The target is a short-chain dehydrogenase/reductase family oxidoreductase from Yersiniaceae.

Target sequence: MSQSTQHKPVALITGASTGIGAVYADRLAKRGYDLILVARNAKRMENVAQPLREAGTQVEIIAADLTEHNDLLRVEDFIRRHPEITLLVNNAGSTTPGGFGSTDVESIDHLIRLNVTSVARLSRVALDGLLKHKDGAIINISSVMAFAPELNKAVYTASKSFVLTFSQTLQSELEQQGLYVQAVLPAATRTEIWDHAGQNIDDLQGVMEVADLVDAALVGFDRKEKVTIPPLQDEKLWTDHEATRIGLLTNFAHSTPGARYTR

Starting nanobody, numbered sequentially along the chain: QVQLQESGGGLVQAGGSLRLSCAASGSTSNIISTDWDRQAPGKQRELVATIYVNGSTKYADSVKGRFTISRDNAKNTVYLQMNSLKPEDTAVYYCNALELFEGFASRTYWGQGTQVTVSS

The two are predicted to dock like this:
Amino acid sequence: MSQSTQHKPVALITGASTGIGAVYADRLAKRGYDLILVARNAKRMENVAQPLREAGTQVEIIAADLTEHNDLLRVEDFIRRHPEITLLVNNAGSTTPGGFGSTDVESIDHLIRLNVTSVARLSRVALDGLLKHKDGAIINISSVMAFAPELNKAVYTASKSFVLTFSQTLQSELEQQGLYVQAVLPAATRTEIWDHAGQNIDDLQGVMEVADLVDAALVGFDRKEKVTIPPLQDEKLWTDHEATRIGLLTNFAHSTPGARYTR
Amino acid sequence: QVQLQESGGGLVQAGGSLRLSCAASGSTSNIISTDWDRQAPGKQRELVATIYVNGSTKYADSVKGRFTISRDNAKNTVYLQMNSLKPEDTAVYYCNALELFEGFASRTYWGQGTQVTVSS
Repeated sequence: MSQSTQHKPVALITGASTGIGAVYADRLAKRGYDLILVARNAKRMENVAQPLREAGTQVEIIAADLTEHNDLLRVEDFIRRHPEITLLVNNAGSTTPGGFGSTDVESIDHLIRLNVTSVARLSRVALDGLLKHKDGAIINISSVMAFAPELNKAVYTASKSFVLTFSQTLQSELEQQGLYVQAVLPAATRTEIWDHAGQNIDDLQGVMEVADLVDAALVGFDRKEKVTIPPLQDEKLWTDHEATRIGLLTNFAHSTPGARYTR
Repeated sequence: QVQLQESGGGLVQAGGSLRLSCAASGSTSNIISTDWDRQAPGKQRELVATIYVNGSTKYADSVKGRFTISRDNAKNTVYLQMNSLKPEDTAVYYCNALELFEGFASRTYWGQGTQVTVSS
């Protein structure tokens, strides 16, 4: 007698087996979404799915490594065949330990494929179906690290800057067609990916529990915020930053160099 | 891992000047900002001035135009030049440094403090 679950909105969540993605799965299921979970570890995704299915949620699991081309193509094909997807959560991501000078070359490419390529491609493939829904949306998990070149994680910070700017650009281009795009910018969050980066998180201040992060991000989602920064205590700091950035755009149209560059 | 040592405090008459120094030692490469705070007897500690790693600065309204924060990277030292001192500037002055890690997790280091006393 659960006909309403067959007509529920559908969310596809990448990186859904642990951390932020797993909490999104729980929270979106409680909001009435049926789910498509995408991550490498099928067993961990089954552990996420089991209590949600017991509560009446339909959960599809796709075991895929988004850095592997054929796996990415398989997820893209699935998305094309499922225009009922109303929400895409691009959460899969990785980092590398250490600075640029000690980073293995293949690890650079791996990070870009996961944090950048998969986000852009899955968003593009999902777009046509998302636009058919009045409430079609994309949530992209960026990071406050997008603002932090001083923390010396060159490829990682650049990848999260890509996600932030990509999200803002999609929102600008597609708002009039009804698409909502949210960039979520976590800071330090108690997740397994944080532990795998080799940081001793227990000695540090300012680490947010993953449930608190996702709950705050969903407040921003309900408000249709374009950029949601859960750890930022004073919204005015963000709005002033954006006012300054926008003001800068009106000052680039000159055919001669600024005086500080002339002799 | 980072140790901070203040110096330059003392007794001065109103209208006078002092220069405080905050020398840092240890692993300072991840320090994103250094602050001078002060605490007068019976009052809460208050922020006086900040210098960020990119050289930008901020000041409390009560000290703008009178105090200047600066940094000498070669000496790993942050200075607070205090001019036109007033009796209300009397306090223990502390430097502190904010170390940031990936994700903006942080650790704060404090110096022991240096007394500034401004007589009327």

All structures and binding outcomes here are computed predictions, and none has been checked by experiment.

## Variant 1

How is binding affected by F101Y/S106N?

Prediction: Positively, and this variant becomes the baseline. Both replacements lie in the binder's CDR3 loop. Y101 rests against target L204, as F101 does. N106 keeps the backbone-to-backbone hydrogen bond with target Q205 and also packs against that residue. The added packing may help, but neither replacement can be credited separately.

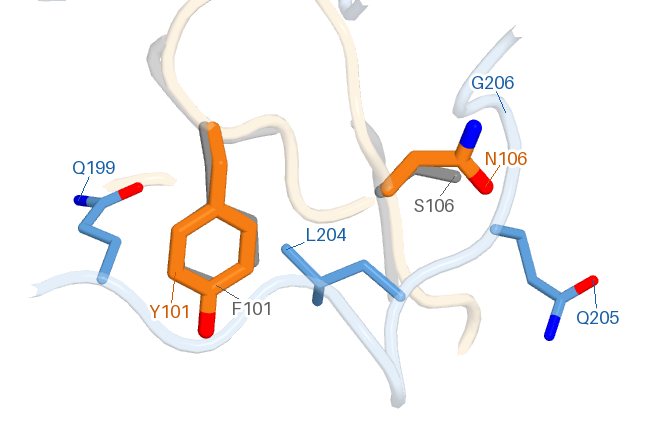
F101Y/S106N near target Q199, L204, Q205 and G206, with old side chains gray, new ones orange and target residues blue. Here and below, any dashes link polar atoms that lie close in one sampled model; a bond that most other predictions lack is treated as absent in the text.

## Variant 2

Does G103N/N106Q make this binder stickier to the target?

Prediction: No, less sticky, so the baseline stays. In the baseline, these CDR3 residues make backbone hydrogen bonds, G103 to target A188 and N106 to target Q205. The variant cannot be placed reliably on the target, so its contacts do not reveal which replacement is responsible.

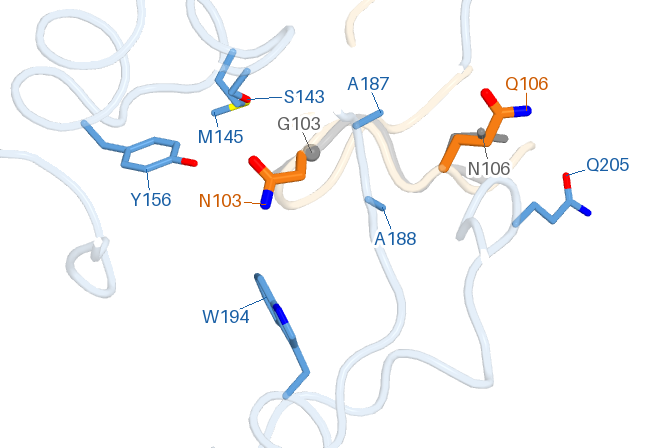
G103N/N106Q with target M145, A187, A188, W194 and Q205.

## Variant 3

How would you characterise the impact of A105N on the bound state?

Prediction: The bound state is strongly destabilised, and A105 is retained. This small CDR3 side chain sits against target L204, whereas asparagine leaves the binder without a dependable pose. A larger, polar group plausibly fits poorly beside the leucine.

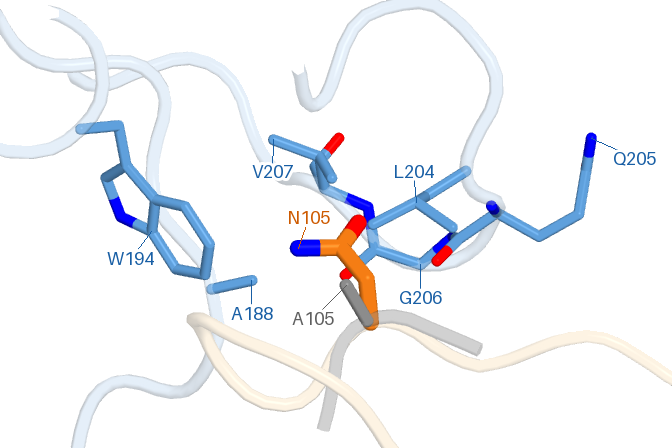
A105N, laid onto the baseline's pose, among target A188, W194, L204 and V207.

## Variant 4

Would the N106G/R107I variant outcompete the baseline for the target?

Prediction: Plausibly not; they look evenly matched, and the baseline stands. In CDR3, G106 keeps the backbone bond to target Q205 but loses the packing. R107I trades a salt bridge with target D203 for nonpolar contact with target L204, while binder I32 gains contact with target L151. These gains and losses may cancel.

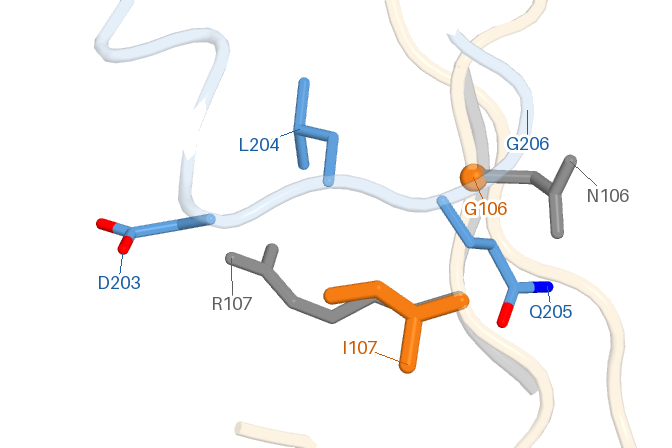
N106G/R107I beside target D203, L204, Q205 and G206.

## Variant 5

Does the G103S variant bind the target less well than the baseline?

Prediction: No, about as well, and G103 stays. Serine preserves this CDR3 position's backbone bond to target A188 and adds packing against target A187 and A188, while binder E102 loses contact with target M145. A small side chain seems to be tolerated here without net benefit.

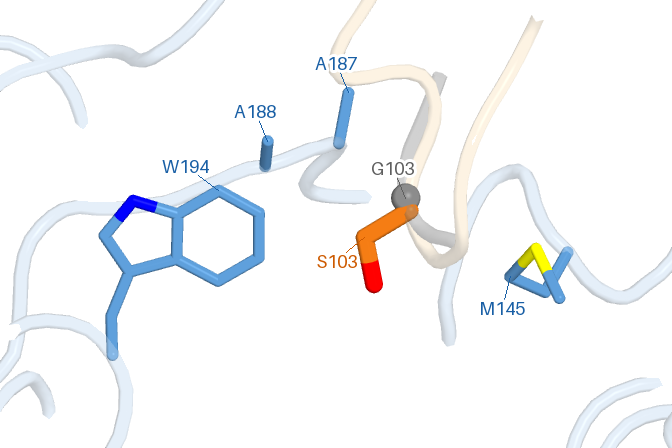
G103S near target M145, A187, A188 and W194.

## Variant 6

How is binding affected by Y101R/A105W?

Prediction: Very negatively, so neither replacement is kept. Both baseline CDR3 residues lean on target L204, and the variant has no trustworthy placement. Charge beside the leucine, or a bulky ring in the space of a methyl group, could each be disruptive, but their effects cannot be separated.

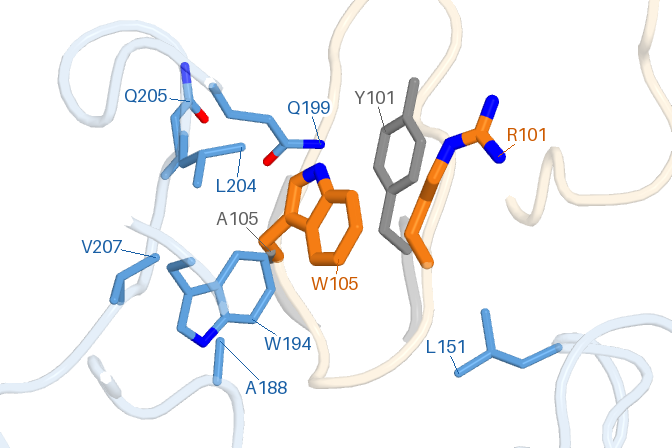
Y101R/A105W with target L151, W194, Q199, L204 and V207.

## Variant 7

Does Y101D make this binder stickier to the target?

Prediction: No, far less sticky, and Y101 remains. The tyrosine in CDR3 lies against target L204; with aspartate, no convincing bound arrangement emerges. A short, charged side chain is probably a poor substitute for a ring covering a nonpolar surface.

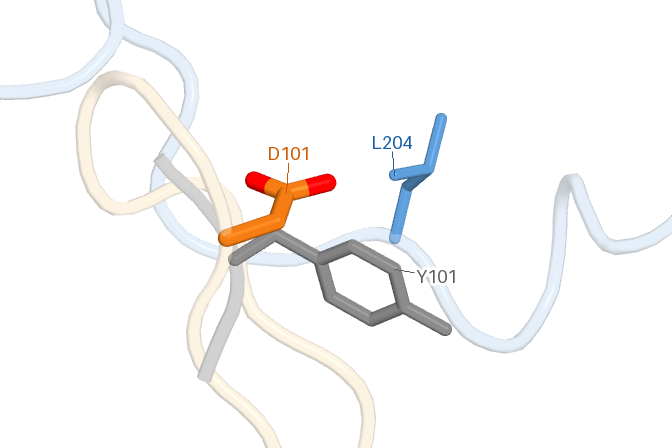
Y101D beside target L204.

## Variant 8

How would you characterise the impact of N30R/F104M on the bound state?

Prediction: The bound state is stabilised, and both replacements join the baseline. Binder position 30, in CDR1, makes no lasting target contact before or after. In CDR3, F104 touches target V144, M145, A148 and L151, while M104 touches target V144, L151 and A187. Flexible methionine may suit this hydrophobic patch better than a rigid ring, although a contribution from R30 cannot be excluded.

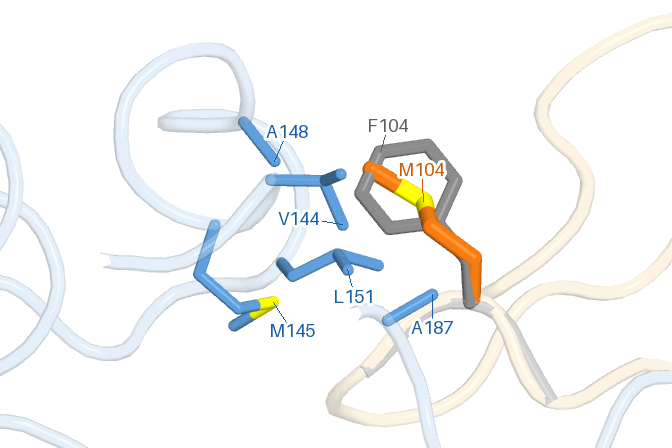
F104M among target V144, M145, A148, L151 and A187.

## Variant 9

Would the G103W variant outcompete the baseline for the target?

Prediction: No, plausibly it would lose, so G103 is kept. Tryptophan retains the backbone bond to target A188, packs against target T95, M145, Y156, A188, I193 and W194, and hydrogen-bonds to that tyrosine. However, binder M104 loses target L151, and binder N106 loses a side-chain hydrogen bond that the current baseline makes to the target Q205 backbone. The ring may gain its contacts by displacing the rest of CDR3.

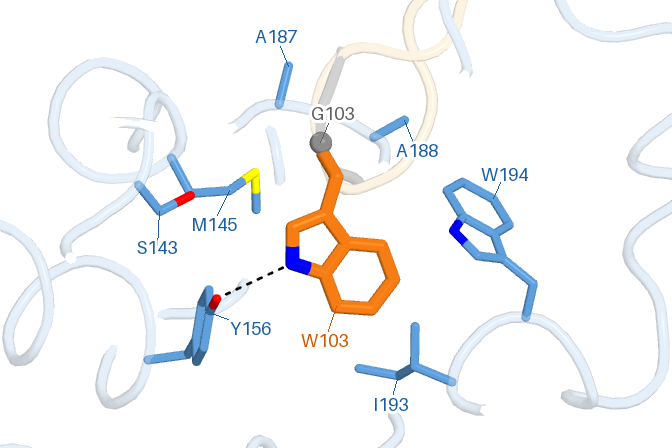
G103W surrounded by target M145, Y156, A188, I193 and W194.

## Variant 10

Does the G103R variant bind the target less well than the baseline?

Prediction: Yes, less well, and the baseline is unchanged. Arginine keeps the CDR3 backbone bond to target A188 and adds packing against target A188 and W194. The contacts alone do not explain the decline; confining a long, charged side chain may cost more than the packing returns.

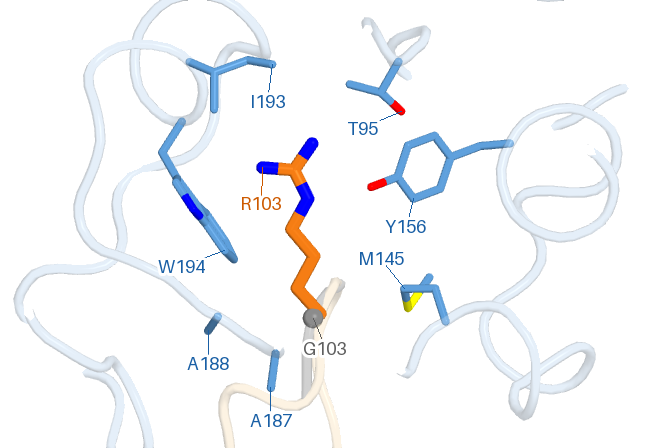
G103R near target T95, M145, Y156, A188 and W194.

## Variant 11

How is binding affected by E102M/G103I?

Prediction: Very negatively, and both replacements are dropped. In the baseline CDR3, E102 hydrogen-bonds to target T95 and forms a salt bridge with target K153, while G103 bonds to the backbone of target A188. The variant finds no reliable pose. Removing the charge and putting a branched residue in place of glycine could both contribute.

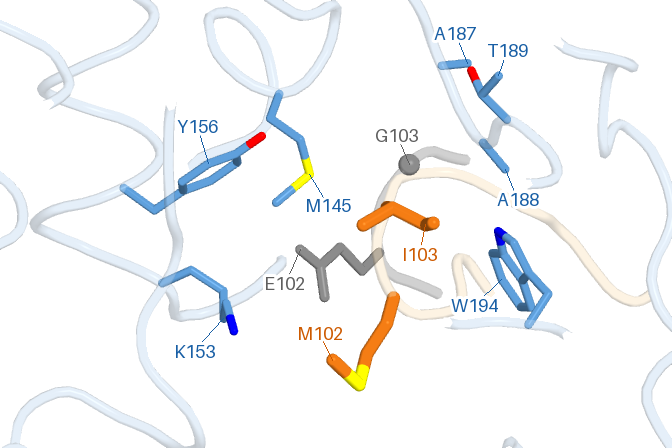
E102M/G103I with target M145, K153, Y156, A188 and W194.

## Variant 12

Does I32F make this binder stickier to the target?

Prediction: Yes, stickier, and F32 enters the baseline. In CDR1, I32 packs against target E150, whereas phenylalanine only grazes it. The contacts therefore do not explain the gain. An indirect effect on the shape of the binder's loops is possible.

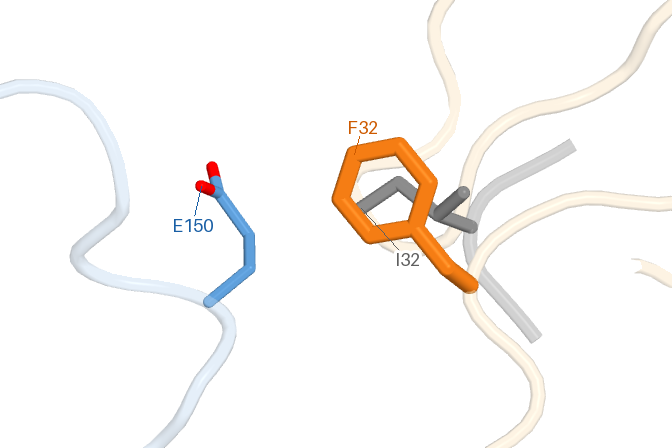
I32F beside target E150.

## Variant 13

How would you characterise the impact of Y101H on the bound state?

Prediction: The bound state is essentially unaltered, and Y101 stays. Histidine meets target L204 just as tyrosine does. Set beside the aspartate result, this suggests that a flat ring matters more at this CDR3 position than the tyrosine hydroxyl.

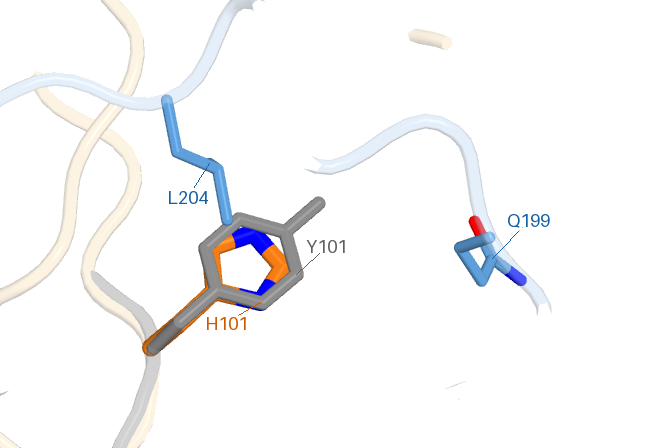
Y101H near target Q199 and L204.

## Variant 14

Would the N106L variant outcompete the baseline for the target?

Prediction: No, it would probably lose, so N106 is retained. Leucine preserves both the CDR3 backbone bond and the packing with target Q205, but it cannot make the hydrogen bond from asparagine's side chain to that residue's backbone. As the two side chains are similar in size, the missing amide is the likely cause.

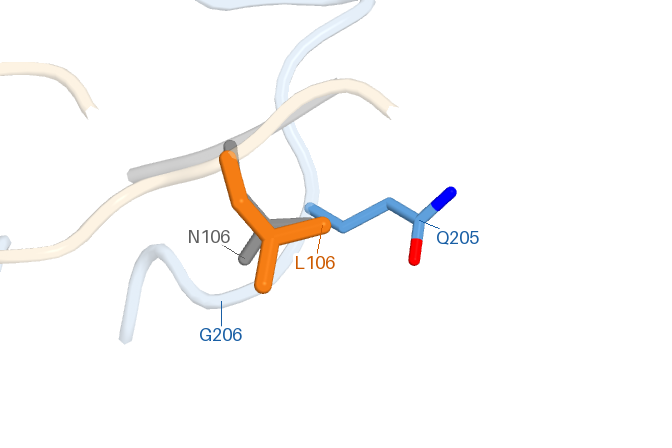
N106L beside target Q205 and G206.

## Variant 15

Does the E102R variant bind the target less well than the baseline?

Prediction: Yes, less well, and E102 remains. At this CDR3 position, arginine still touches target M145 and also reaches target W194, but the salt bridge with target K153 disappears. Placing a positive charge near that lysine probably outweighs the extra packing.

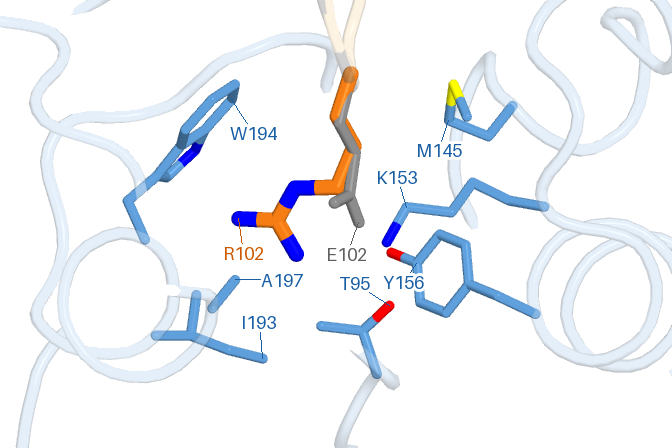
E102R among target T95, M145, K153, Y156 and W194.

## Variant 16

How is binding affected by A105I?

Prediction: Negatively, so A105 stays. Alanine contacts only target L204, while isoleucine also reaches target A188, W194, Q205 and V207. Its CDR3 neighbour N106, however, loses both its side-chain hydrogen bond and its packing with target Q205. Even nonpolar bulk seems to crowd this part of the interface.

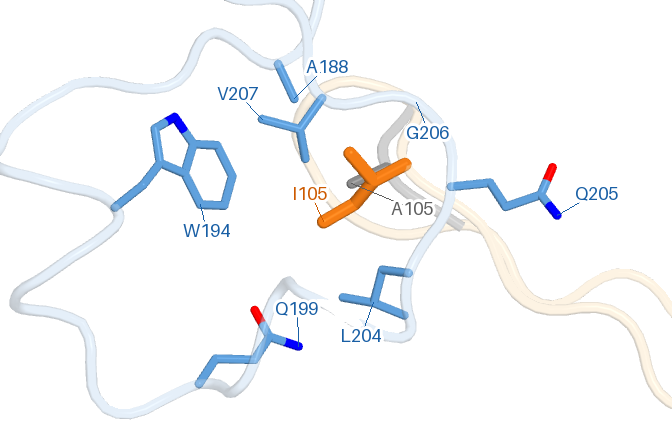
A105I among target A188, W194, L204, Q205 and V207.

## Variant 17

Does N54I/N106Q make this binder stickier to the target?

Prediction: No, less sticky, and the baseline holds. In CDR2, I54 packs against target E150, which N54 only brushes. In CDR3, Q106 keeps the backbone bond and packing with target Q205 but loses the side-chain hydrogen bond. Glutamine may be too long to position its amide, echoing the loss with N106L, though N54I could share responsibility.

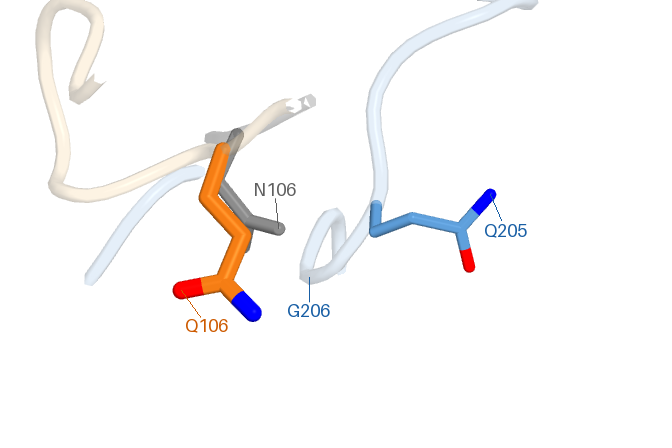
N106Q beside target Q205 and G206.

## The final design

The best design comes from variant 12 and carries N30R/I32F/F101Y/F104M/S106N. It is predicted to bind far better than the starting nanobody, with moderate confidence in the modelled interface.

Final sequence: QVQLQESGGGLVQAGGSLRLSCAASGSTSRIFSTDWDRQAPGKQRELVATIYVNGSTKYADSVKGRFTISRDNAKNTVYLQMNSLKPEDTAVYYCNALELYEGMANRTYWGQGTQVTVSS

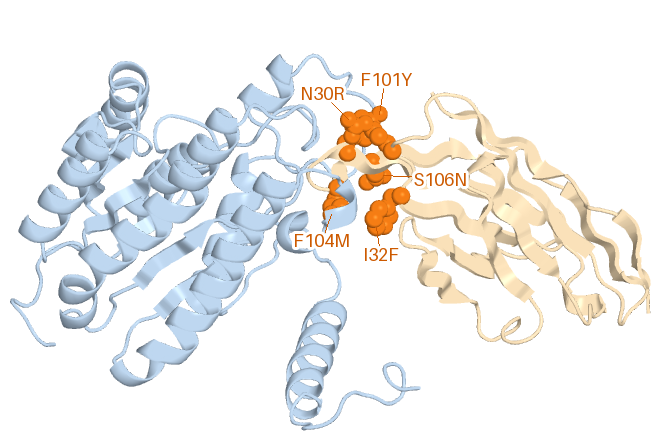
The whole final complex, with the target pale blue, the binder pale orange and side chains that differ from the start as orange spheres.

## What this target wants

The predictions favor an interface carried by binder CDR3 residues 100 to 107, anchored by backbone hydrogen bonds from G103 to target A188 and from N106 to target Q205. Nonpolar packing surrounds these anchors: binder L100 meets target L151, M104 meets target V144 and L151, and a ring at 101, tyrosine or histidine, lies against target L204.

The favored polar residues are glutamate at binder 102, pairing with target K153, and asparagine at 106, whose side chain reaches the target Q205 backbone. Binder R107 pairs with target D203 and also contacts target N200 and L204, although it is replaced without net loss in N106G/R107I. Outside CDR3, binder V53 touches target E150, and phenylalanine is favored at binder 32 for reasons the contacts leave open.

The predictions also favor keeping two binder positions small, with glycine or serine at 103 and alanine at 105. They argue against aspartate at 101, charge reversal at 102, loss of the side-chain hydrogen bond at 106, and bulk at 103 or 105, where new contacts can come at the expense of those made by neighbouring residues.